Antibody variants against a DUF7678 domain-containing protein

A tryptophan next to the amino terminus marks this site on the target, a DUF7678 domain-containing protein. The surrounding strands and loops are rich in charged side chains. Structures and effects on binding described here all come from computation, not experiment.

Target sequence: MWTRGQIHYHEQIVDYIAKVSDQPSDVGIDLGCVFKLEVEVAEKTIISYDRGWDIYPESDEQEAILEVVLKALKV

Starting antibody Fv: VH: QVQLQESGPGLVKPSQTLSLTCSFSGFSMKLDNVRVGWIRQPSGKGLEWLAYISYSDKTYYNPSLKSRLTISKDTSKNQVSLKITSVTAADTAVYFCARVKLYVMKYWGQGTLVTVSS VL: DIQMTQSTSSLSASVGDRVTITCRASQRLDEMLAWYQQKPGKAVKLLIYYASTLQSGVPSRFSGSGSGTDYTLTISSLQQEDFATYFCQQSYDYPTTFGQGTKLEIK

In silico complex, binder last:
Amino acid sequence: MWTRGQIHYHEQIVDYIAKVSDQPSDVGIDLGCVFKLEVEVAEKTIISYDRGWDIYPESDEQEAILEVVLKALKV
Amino acid sequence: QVQLQESGPGLVKPSQTLSLTCSFSGFSMKLDNVRVGWIRQPSGKGLEWLAYISYSDKTYYNPSLKSRLTISKDTSKNQVSLKITSVTAADTAVYFCARVKLYVMKYWGQGTLVTVSS
Amino acid sequence: DIQMTQSTSSLSASVGDRVTITCRASQRLDEMLAWYQQKPGKAVKLLIYYASTLQSGVPSRFSGSGSGTDYTLTISSLQQEDFATYFCQQSYDYPTTFGQGTKLEIK
Repeated sequence: MWTRGQIHYHEQIVDYIAKVSDQPSDVGIDLGCVFKLEVEVAEKTIISYDRGWDIYPESDEQEAILEVVLKALKV
Repeated sequence: QVQLQESGPGLVKPSQTLSLTCSFSGFSMKLDNVRVGWIRQPSGKGLEWLAYISYSDKTYYNPSLKSRLTISKDTSKNQVSLKITSVTAADTAVYFCARVKLYVMKYWGQGTLVTVSS
Repeated sequence: DIQMTQSTSSLSASVGDRVTITCRASQRLDEMLAWYQQKPGKAVKLLIYYASTLQSGVPSRFSGSGSGTDYTLTISSLQQEDFATYFCQQSYDYPTTFGQGTKLEIK
């Protein structure tokens, strides 16, 4: 199932698109249900995962953004 | 500024290997986190996706052609290449390369015709 | 593989007409559908992505709609430069696949 959305993180707009499986997967992020993820801030991709990392978060702020996005996807 | 240009042999004989090169400018596969892919179109027919490759060398092939396709990149030259082995007349088509981002093909080249004929 | 069907292969219209082109998928796409415009000898142009999002630089007379398996591209007032072939594309699952195209011709 594909899902996309937008989150406000501090004063930034975070756009995401993800493919989520019904069950946890051995190719999912943290062996979870999200096996494809793209996250953009200011039209720049900061996080990209496709059955493995293409862009891993490069800063503490980007790691925090990832956690917020993953939390939004679990609801 | 984003530009993609295909180059190929024009004419290929049956059973040979078709080699195509996509030269691009105005983006970085790494910095912009984009894939480059190949699509073909036989004359008067629909589009068929062939393959794409990511900066991290993840490759994706159309399963109907997978055994005959090889996609590769040379990031130092801003080039992505496709090889199709054992060609037949059914491989005659216009071949396009495209930049893929957010799972859509935003920028395409103008295409190059490849004819397979004895 | 997801089959994409554009039931109309050719459509005749006049400048100023409202034109609707349809695309049907063999399964639900979750709006992972794009529309492209193709003219002979030119690069293919992205018009719409995610079913209804207009690509930057594309005239506002183009719009997309639909959900599930049924999607449409609408040109609200046809212009001379809009005579072309239009393709839908699903990006829901690999391999990505295209409709056969709808050629829009001058009446």

Numbering is sequential along each chain, and antibody residues are labelled heavy or light. In the starting model, the light loops gather around target Trp2, Arg4, Ile17 and Lys19, while heavy CDR-H2 faces target Asp50 and Asp54. Each variant is built on and compared with the current lead, initially this design.

Changing heavy tyrosine 55 to phenylalanine and light threonine 53 to asparagine is predicted to strengthen binding, and both mutations are carried forward. In CDR-H2, the tyrosine has no stable contact, whereas the phenylalanine rests against target Asp54 and Ile55. Losing the hydroxyl may let the ring settle there. Light position 53 stays disengaged, but the contributions cannot be separated.

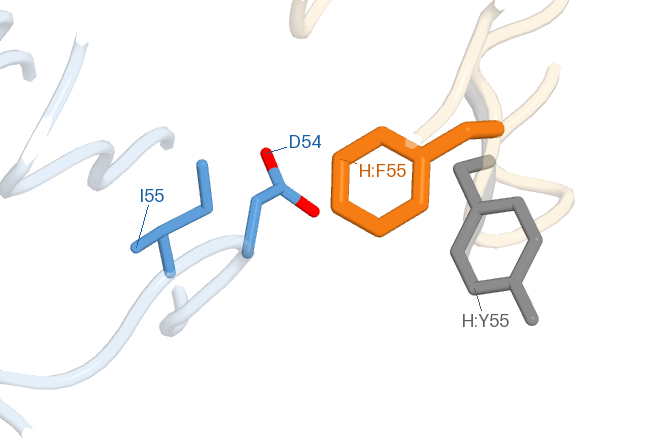
Heavy tyrosine 55 (gray) to phenylalanine (orange), with target Asp54 and Ile55 (blue). In every panel, a dashed line is a polar contact in that particular model; the text follows the consensus of the predictions, so the two can differ.

For heavy tyrosine 103 to isoleucine with light aspartate 30 to glutamine, the predicted effect is negative. The CDR-H3 tyrosine lies against target Trp2, a contact that isoleucine loses. In CDR-L1, glutamine preserves the aspartate's contacts with target Trp2 and reaches Met1, but neighboring light Glu31 loses its salt bridge to target Arg4. Either loss could matter.

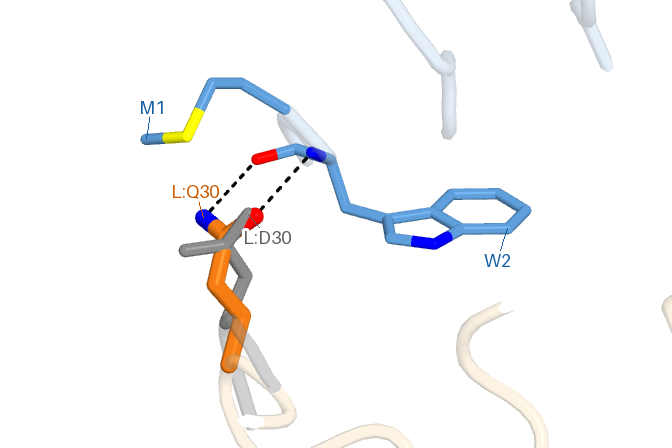
Light aspartate 30 to glutamine, with target Met1 and Trp2.

Mutating light tyrosine 92 to isoleucine is predicted to weaken binding greatly. This CDR-L3 tyrosine sits against target Trp2 and Lys19 and hydrogen-bonds to them through its backbone. The variant yields no reliable model of the complex. One possibility is that a side chain branched close to the backbone fits poorly where the chains approach so closely.

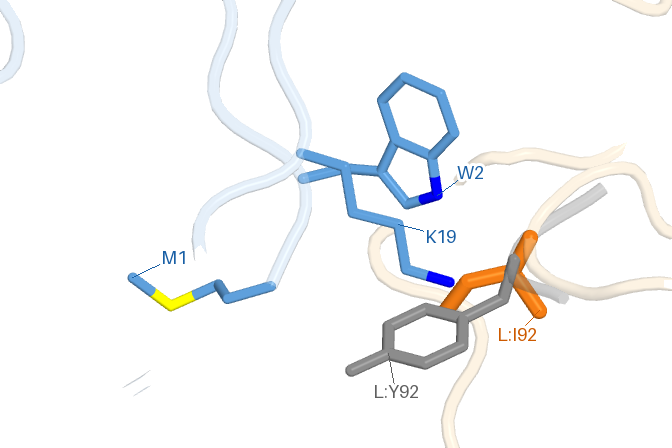
Light tyrosine 92 to isoleucine, with target Met1, Trp2 and Lys19.

Light aspartate 30 to phenylalanine, paired with light methionine 32 to valine, has a strongly negative predicted effect. In the current lead, the aspartate hydrogen-bonds to the backbone of target Trp2, and the methionine spans target Trp2 and Ile17. The variant cannot be placed with confidence. Phenylalanine lacks a polar group and valine lacks methionine's reach, so either may be responsible.

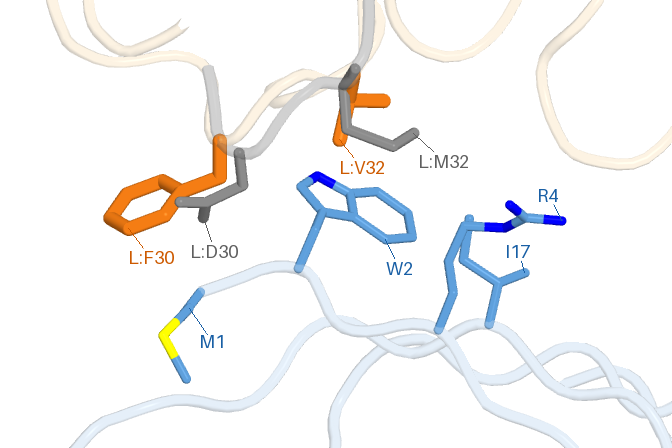
Light aspartate 30 to phenylalanine and methionine 32 to valine, with target Met1, Trp2, Arg4 and Ile17.

Combining heavy lysine 101 to arginine with light tyrosine 92 to arginine is predicted to weaken binding. In CDR-H3, heavy Arg101 keeps the salt bridge to target Glu40 and adds a hydrogen bond to Thr45. Light Arg92 retains the backbone hydrogen bonds and packing with target Trp2, but no longer packs against Lys19. A positive charge near that lysine may be unfavorable, although neither mutation is tested alone.

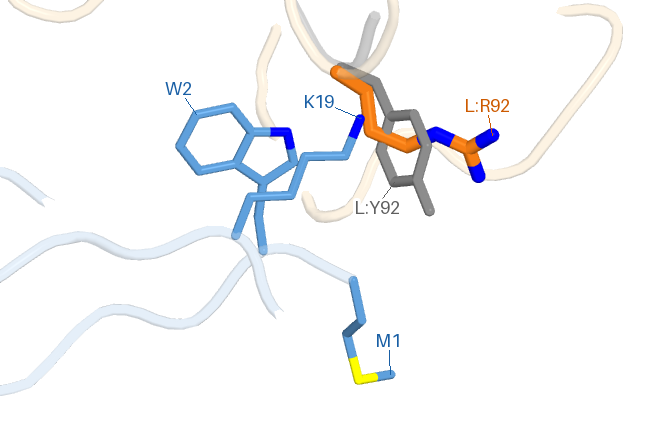
Light tyrosine 92 to arginine, with target Met1, Trp2 and Lys19.

The predicted effect of light tyrosine 50 to aspartate is negative. The CDR-L2 ring covers target Arg4 and Ile17, whereas aspartate offers only a salt bridge to that arginine. Light Glu31 meanwhile loses its own bridge to it, and heavy Tyr103 and light Asp30 stop packing against target Trp2. The variant appears to give up nonpolar contact merely to exchange ion pairs.

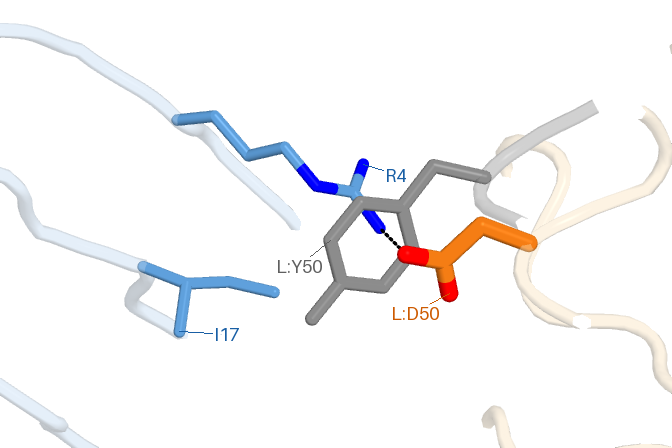
Light tyrosine 50 to aspartate, with target Arg4 and Ile17.

With heavy tyrosine 60 to tryptophan and light tyrosine 92 to proline, binding is predicted to weaken sharply. No dependable pose emerges, so any explanation rests on the old contacts. Tryptophan lacks the hydroxyl that probably links heavy Tyr60 to target Asp50. Proline removes an aromatic ring and the amide hydrogen at a position whose backbone bonds to target Trp2 and Lys19.

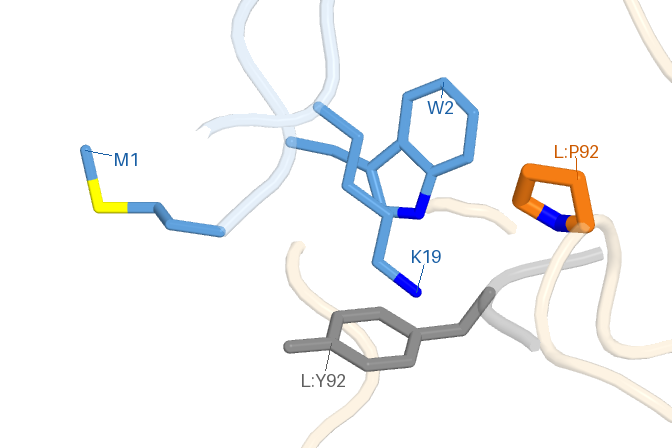
Light tyrosine 92 to proline, laid onto the earlier design's pose, with target Met1, Trp2 and Lys19.

Heavy serine 56 to aspartate together with heavy lysine 58 to serine has a large negative predicted effect. The original serine hydrogen-bonds to target Asp54, while the lysine forms a salt bridge with it and bonds to the backbone of target Asp50 and Gly52. The variant's placement is uncertain, but adding an acid and removing a base plausibly makes CDR-H2 repel this acidic patch.

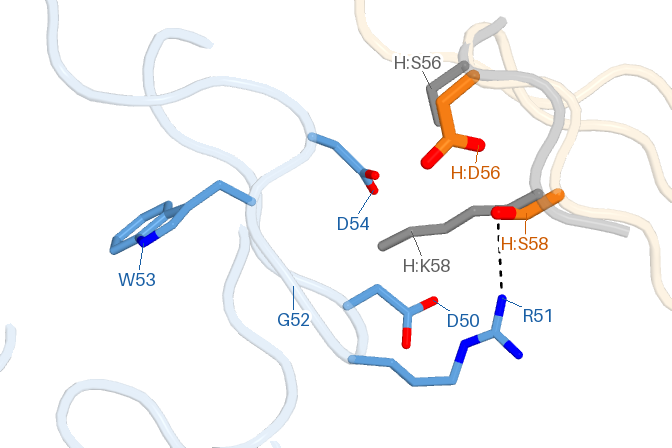
Heavy serine 56 to aspartate and lysine 58 to serine, with target Asp50 through Asp54.

Heavy methionine 105 to leucine leaves predicted binding essentially unchanged, and the current lead keeps its methionine. Neither side chain engages the target consistently from this CDR-H3 position, which fits a neutral exchange of similar hydrophobic residues.

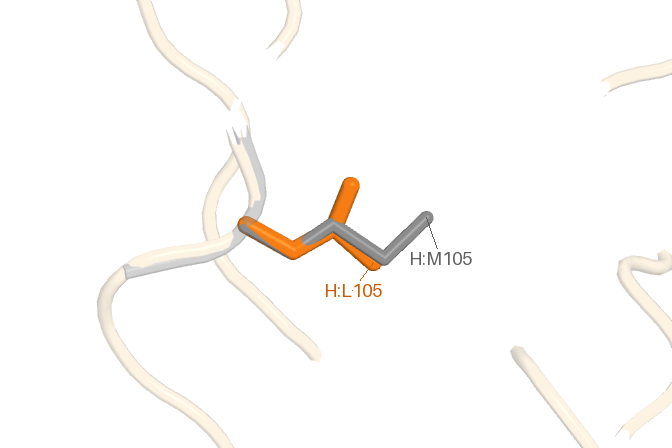
Heavy methionine 105 to leucine, with no target residue near enough to draw.

Changing light tyrosine 50 to glutamate is predicted to weaken binding. Like aspartate, glutamate replaces packing against target Arg4 and Ile17 with a salt bridge to the arginine. Light Glu31 again loses its bridge, and heavy Tyr103 its contact with target Trp2. The agreement between acids of different length suggests that the ring's broad surface is worth more here than a complementary charge.

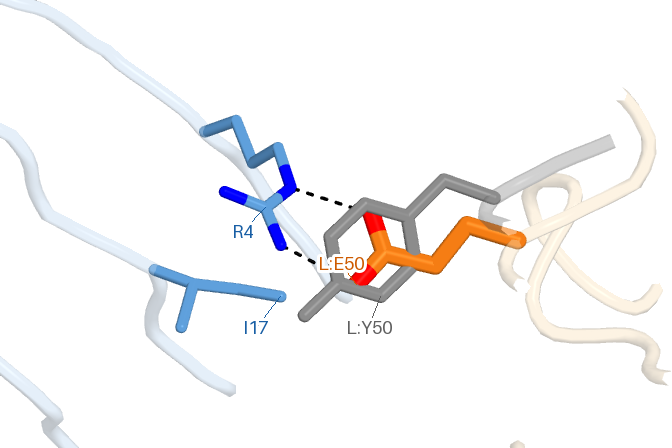
Light tyrosine 50 to glutamate, with target Arg4 and Ile17.

For light tyrosine 94 to aspartate, the predicted effect is positive, and the variant becomes the current lead. Old and new CDR-L3 side chains only graze target Lys36, while heavy Tyr60 gains packing against target Asp50. Longer-range attraction between the acid and the lysine may help, but the direct contacts do not clearly explain the gain.

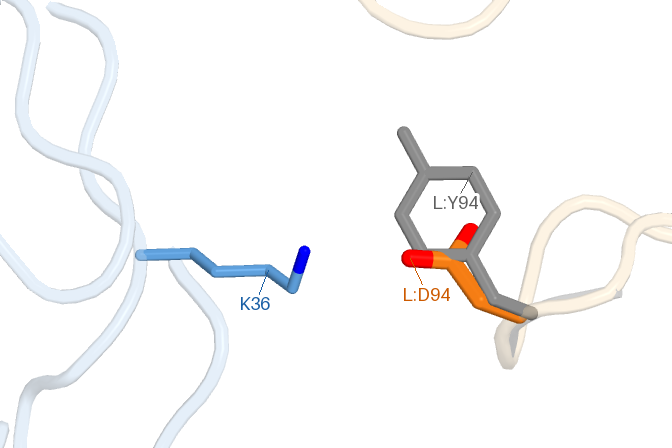
Light tyrosine 94 to aspartate, with target Lys36.

Heavy lysine 58 to tyrosine is predicted to weaken binding substantially. The ring lies along target Gly52, Trp53 and Asp54 and bonds to the Trp53 backbone, but the lysine's salt bridge and hydrogen bonds disappear. Heavy Phe55 also loses its hold on target Asp54 and Ile55. New salt bridges from heavy Arg35 apparently cannot compensate, suggesting that a flexible cation suits this loop better than a bulky ring.

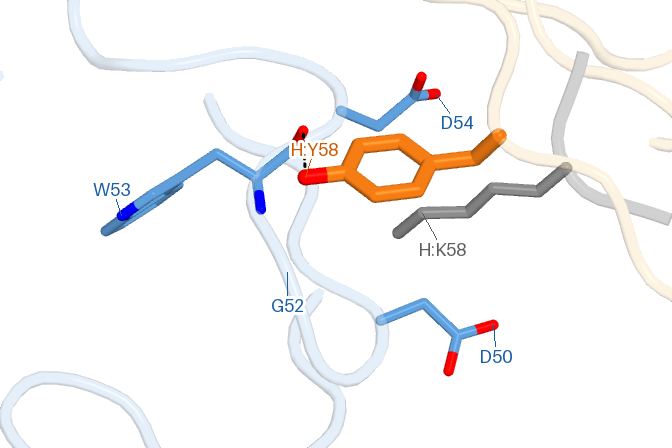
Heavy lysine 58 to tyrosine, with target Asp50, Gly52, Trp53 and Asp54.

Light tyrosine 92 to aspartate has a negative predicted effect. The backbone hydrogen bonds to target Trp2 and Lys19 survive, but packing against the tryptophan does not. Farther away, heavy Lys58 loses its salt bridge to target Asp54, and heavy Tyr60 its hydrogen bond to target Asp50. Backbone bonding thus seems to supply only part of the tyrosine's contribution.

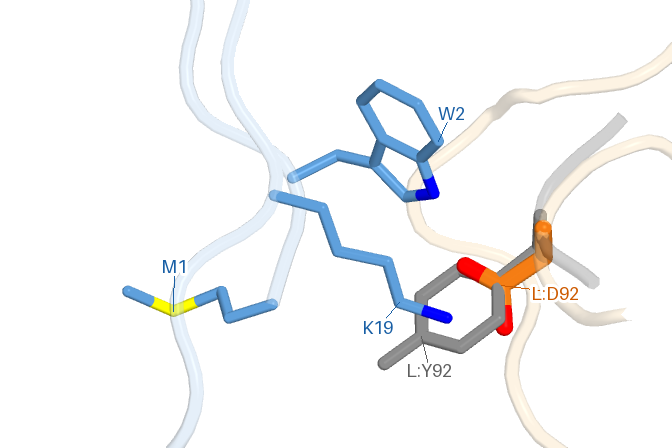
Light tyrosine 92 to aspartate, with target Met1, Trp2 and Lys19.

Mutating heavy leucine 102 to glutamine is predicted to weaken binding. The CDR-H3 leucine rests against target Glu38. Glutamine keeps that contact and adds packing and a hydrogen bond with target Glu40, so the contacts alone do not account for the result. Stripping water from a polar amide may cost more than the new bond returns.

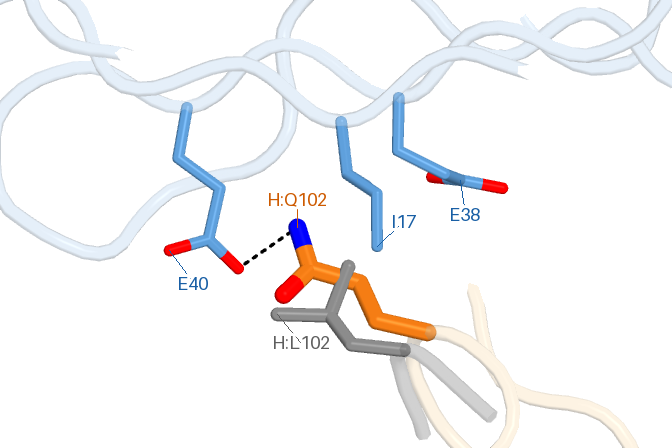
Heavy leucine 102 to glutamine, with target Ile17, Glu38 and Glu40.

Heavy leucine 31 to asparagine with heavy threonine 59 to proline has a strongly positive predicted effect, and both enter the current lead. Neither original residue contacts the target steadily; the CDR-H1 asparagine only brushes target Lys44, and the CDR-H2 proline remains disengaged. Nearby, heavy Phe55 extends its packing to target Glu38 and Thr45, and heavy Ser54 gains a hydrogen bond to target Asp54, while heavy Asn33 releases target Glu38, Thr45 and Ser48. The benefit may come indirectly from loop shape and cannot be assigned to either mutation.

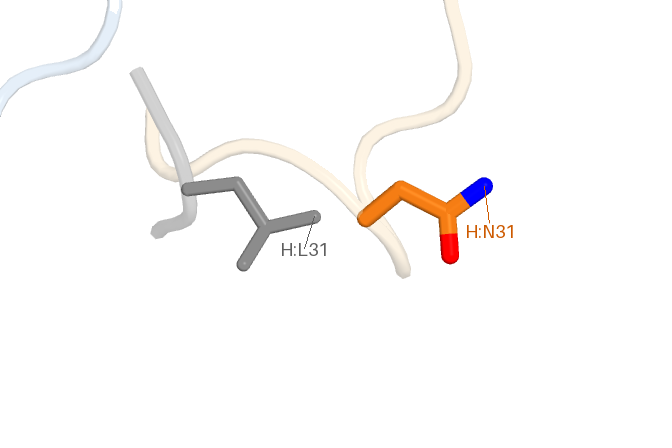
Heavy leucine 31 to asparagine, with the old binder laid onto the new pose and no target residue near enough to draw.

Pairing heavy leucine 102 to asparagine with light methionine 32 to isoleucine is predicted to weaken binding greatly. In the current lead, the leucine touches target Ile17, Glu38 and Glu40 and bonds to Glu38 through its backbone; asparagine makes only a hydrogen bond to Glu40. Light Ile32 keeps the methionine's contact with target Trp2 but loses Ile17. Uncovering that hydrophobic residue is a plausible cause, along with reduced packing by heavy Phe55.

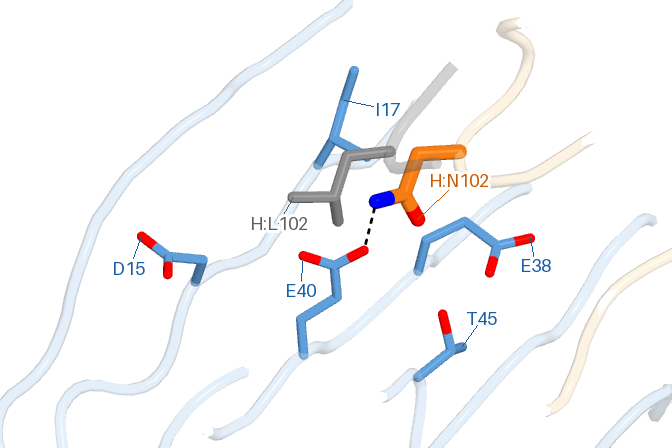
Heavy leucine 102 to asparagine, with target Asp15, Ile17, Glu38, Glu40 and Thr45.

The best design overall carries heavy Asn31, Phe55 and Pro59 with light Asn53 and Asp94. Its interface is modelled with confidence, and it is predicted to bind far more strongly than the starting antibody.

Final antibody Fv: VH: QVQLQESGPGLVKPSQTLSLTCSFSGFSMKNDNVRVGWIRQPSGKGLEWLAYISFSDKPYYNPSLKSRLTISKDTSKNQVSLKITSVTAADTAVYFCARVKLYVMKYWGQGTLVTVSS VL: DIQMTQSTSSLSASVGDRVTITCRASQRLDEMLAWYQQKPGKAVKLLIYYASNLQSGVPSRFSGSGSGTDYTLTISSLQQEDFATYFCQQSYDDPTTFGQGTKLEIK

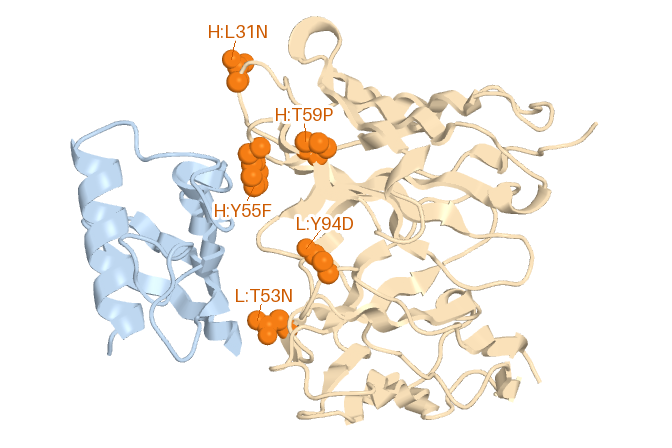
The final complex, with the target in pale blue, the antibody in pale orange and side chains that differ from the start as orange spheres.

The predictions favor a binder that covers target Trp2 and Ile17 with aromatic and hydrophobic side chains: tyrosines at light 50, light 92 and heavy 103, methionine at light 32 and leucine at heavy 102. Light Tyr92 also supplies backbone hydrogen bonds. Single mutations support light Tyr50, light Tyr92 and heavy Leu102, whereas the others rest on paired changes. Around this patch, light Glu31 and Asp93 pair with target Arg4 and Lys19, and heavy Lys101 and Lys106 with target Glu40 and Glu43. Aspartate is preferred to tyrosine at light 94.

Near target Asp50 and Asp54, the favored arrangement is a nonpolar ring at heavy 55 among hydroxyl-bearing residues at heavy 54, 56 and 60, with heavy Asn31 and Pro59 kept together. Lysine fares best of the residues tried at heavy 58, although it makes no steady contact in the final model. The predictions disfavor making CDR-H2 more acidic, replacing light Tyr92, and trading packing at light 50 or heavy 102 for a new salt bridge or hydrogen bond.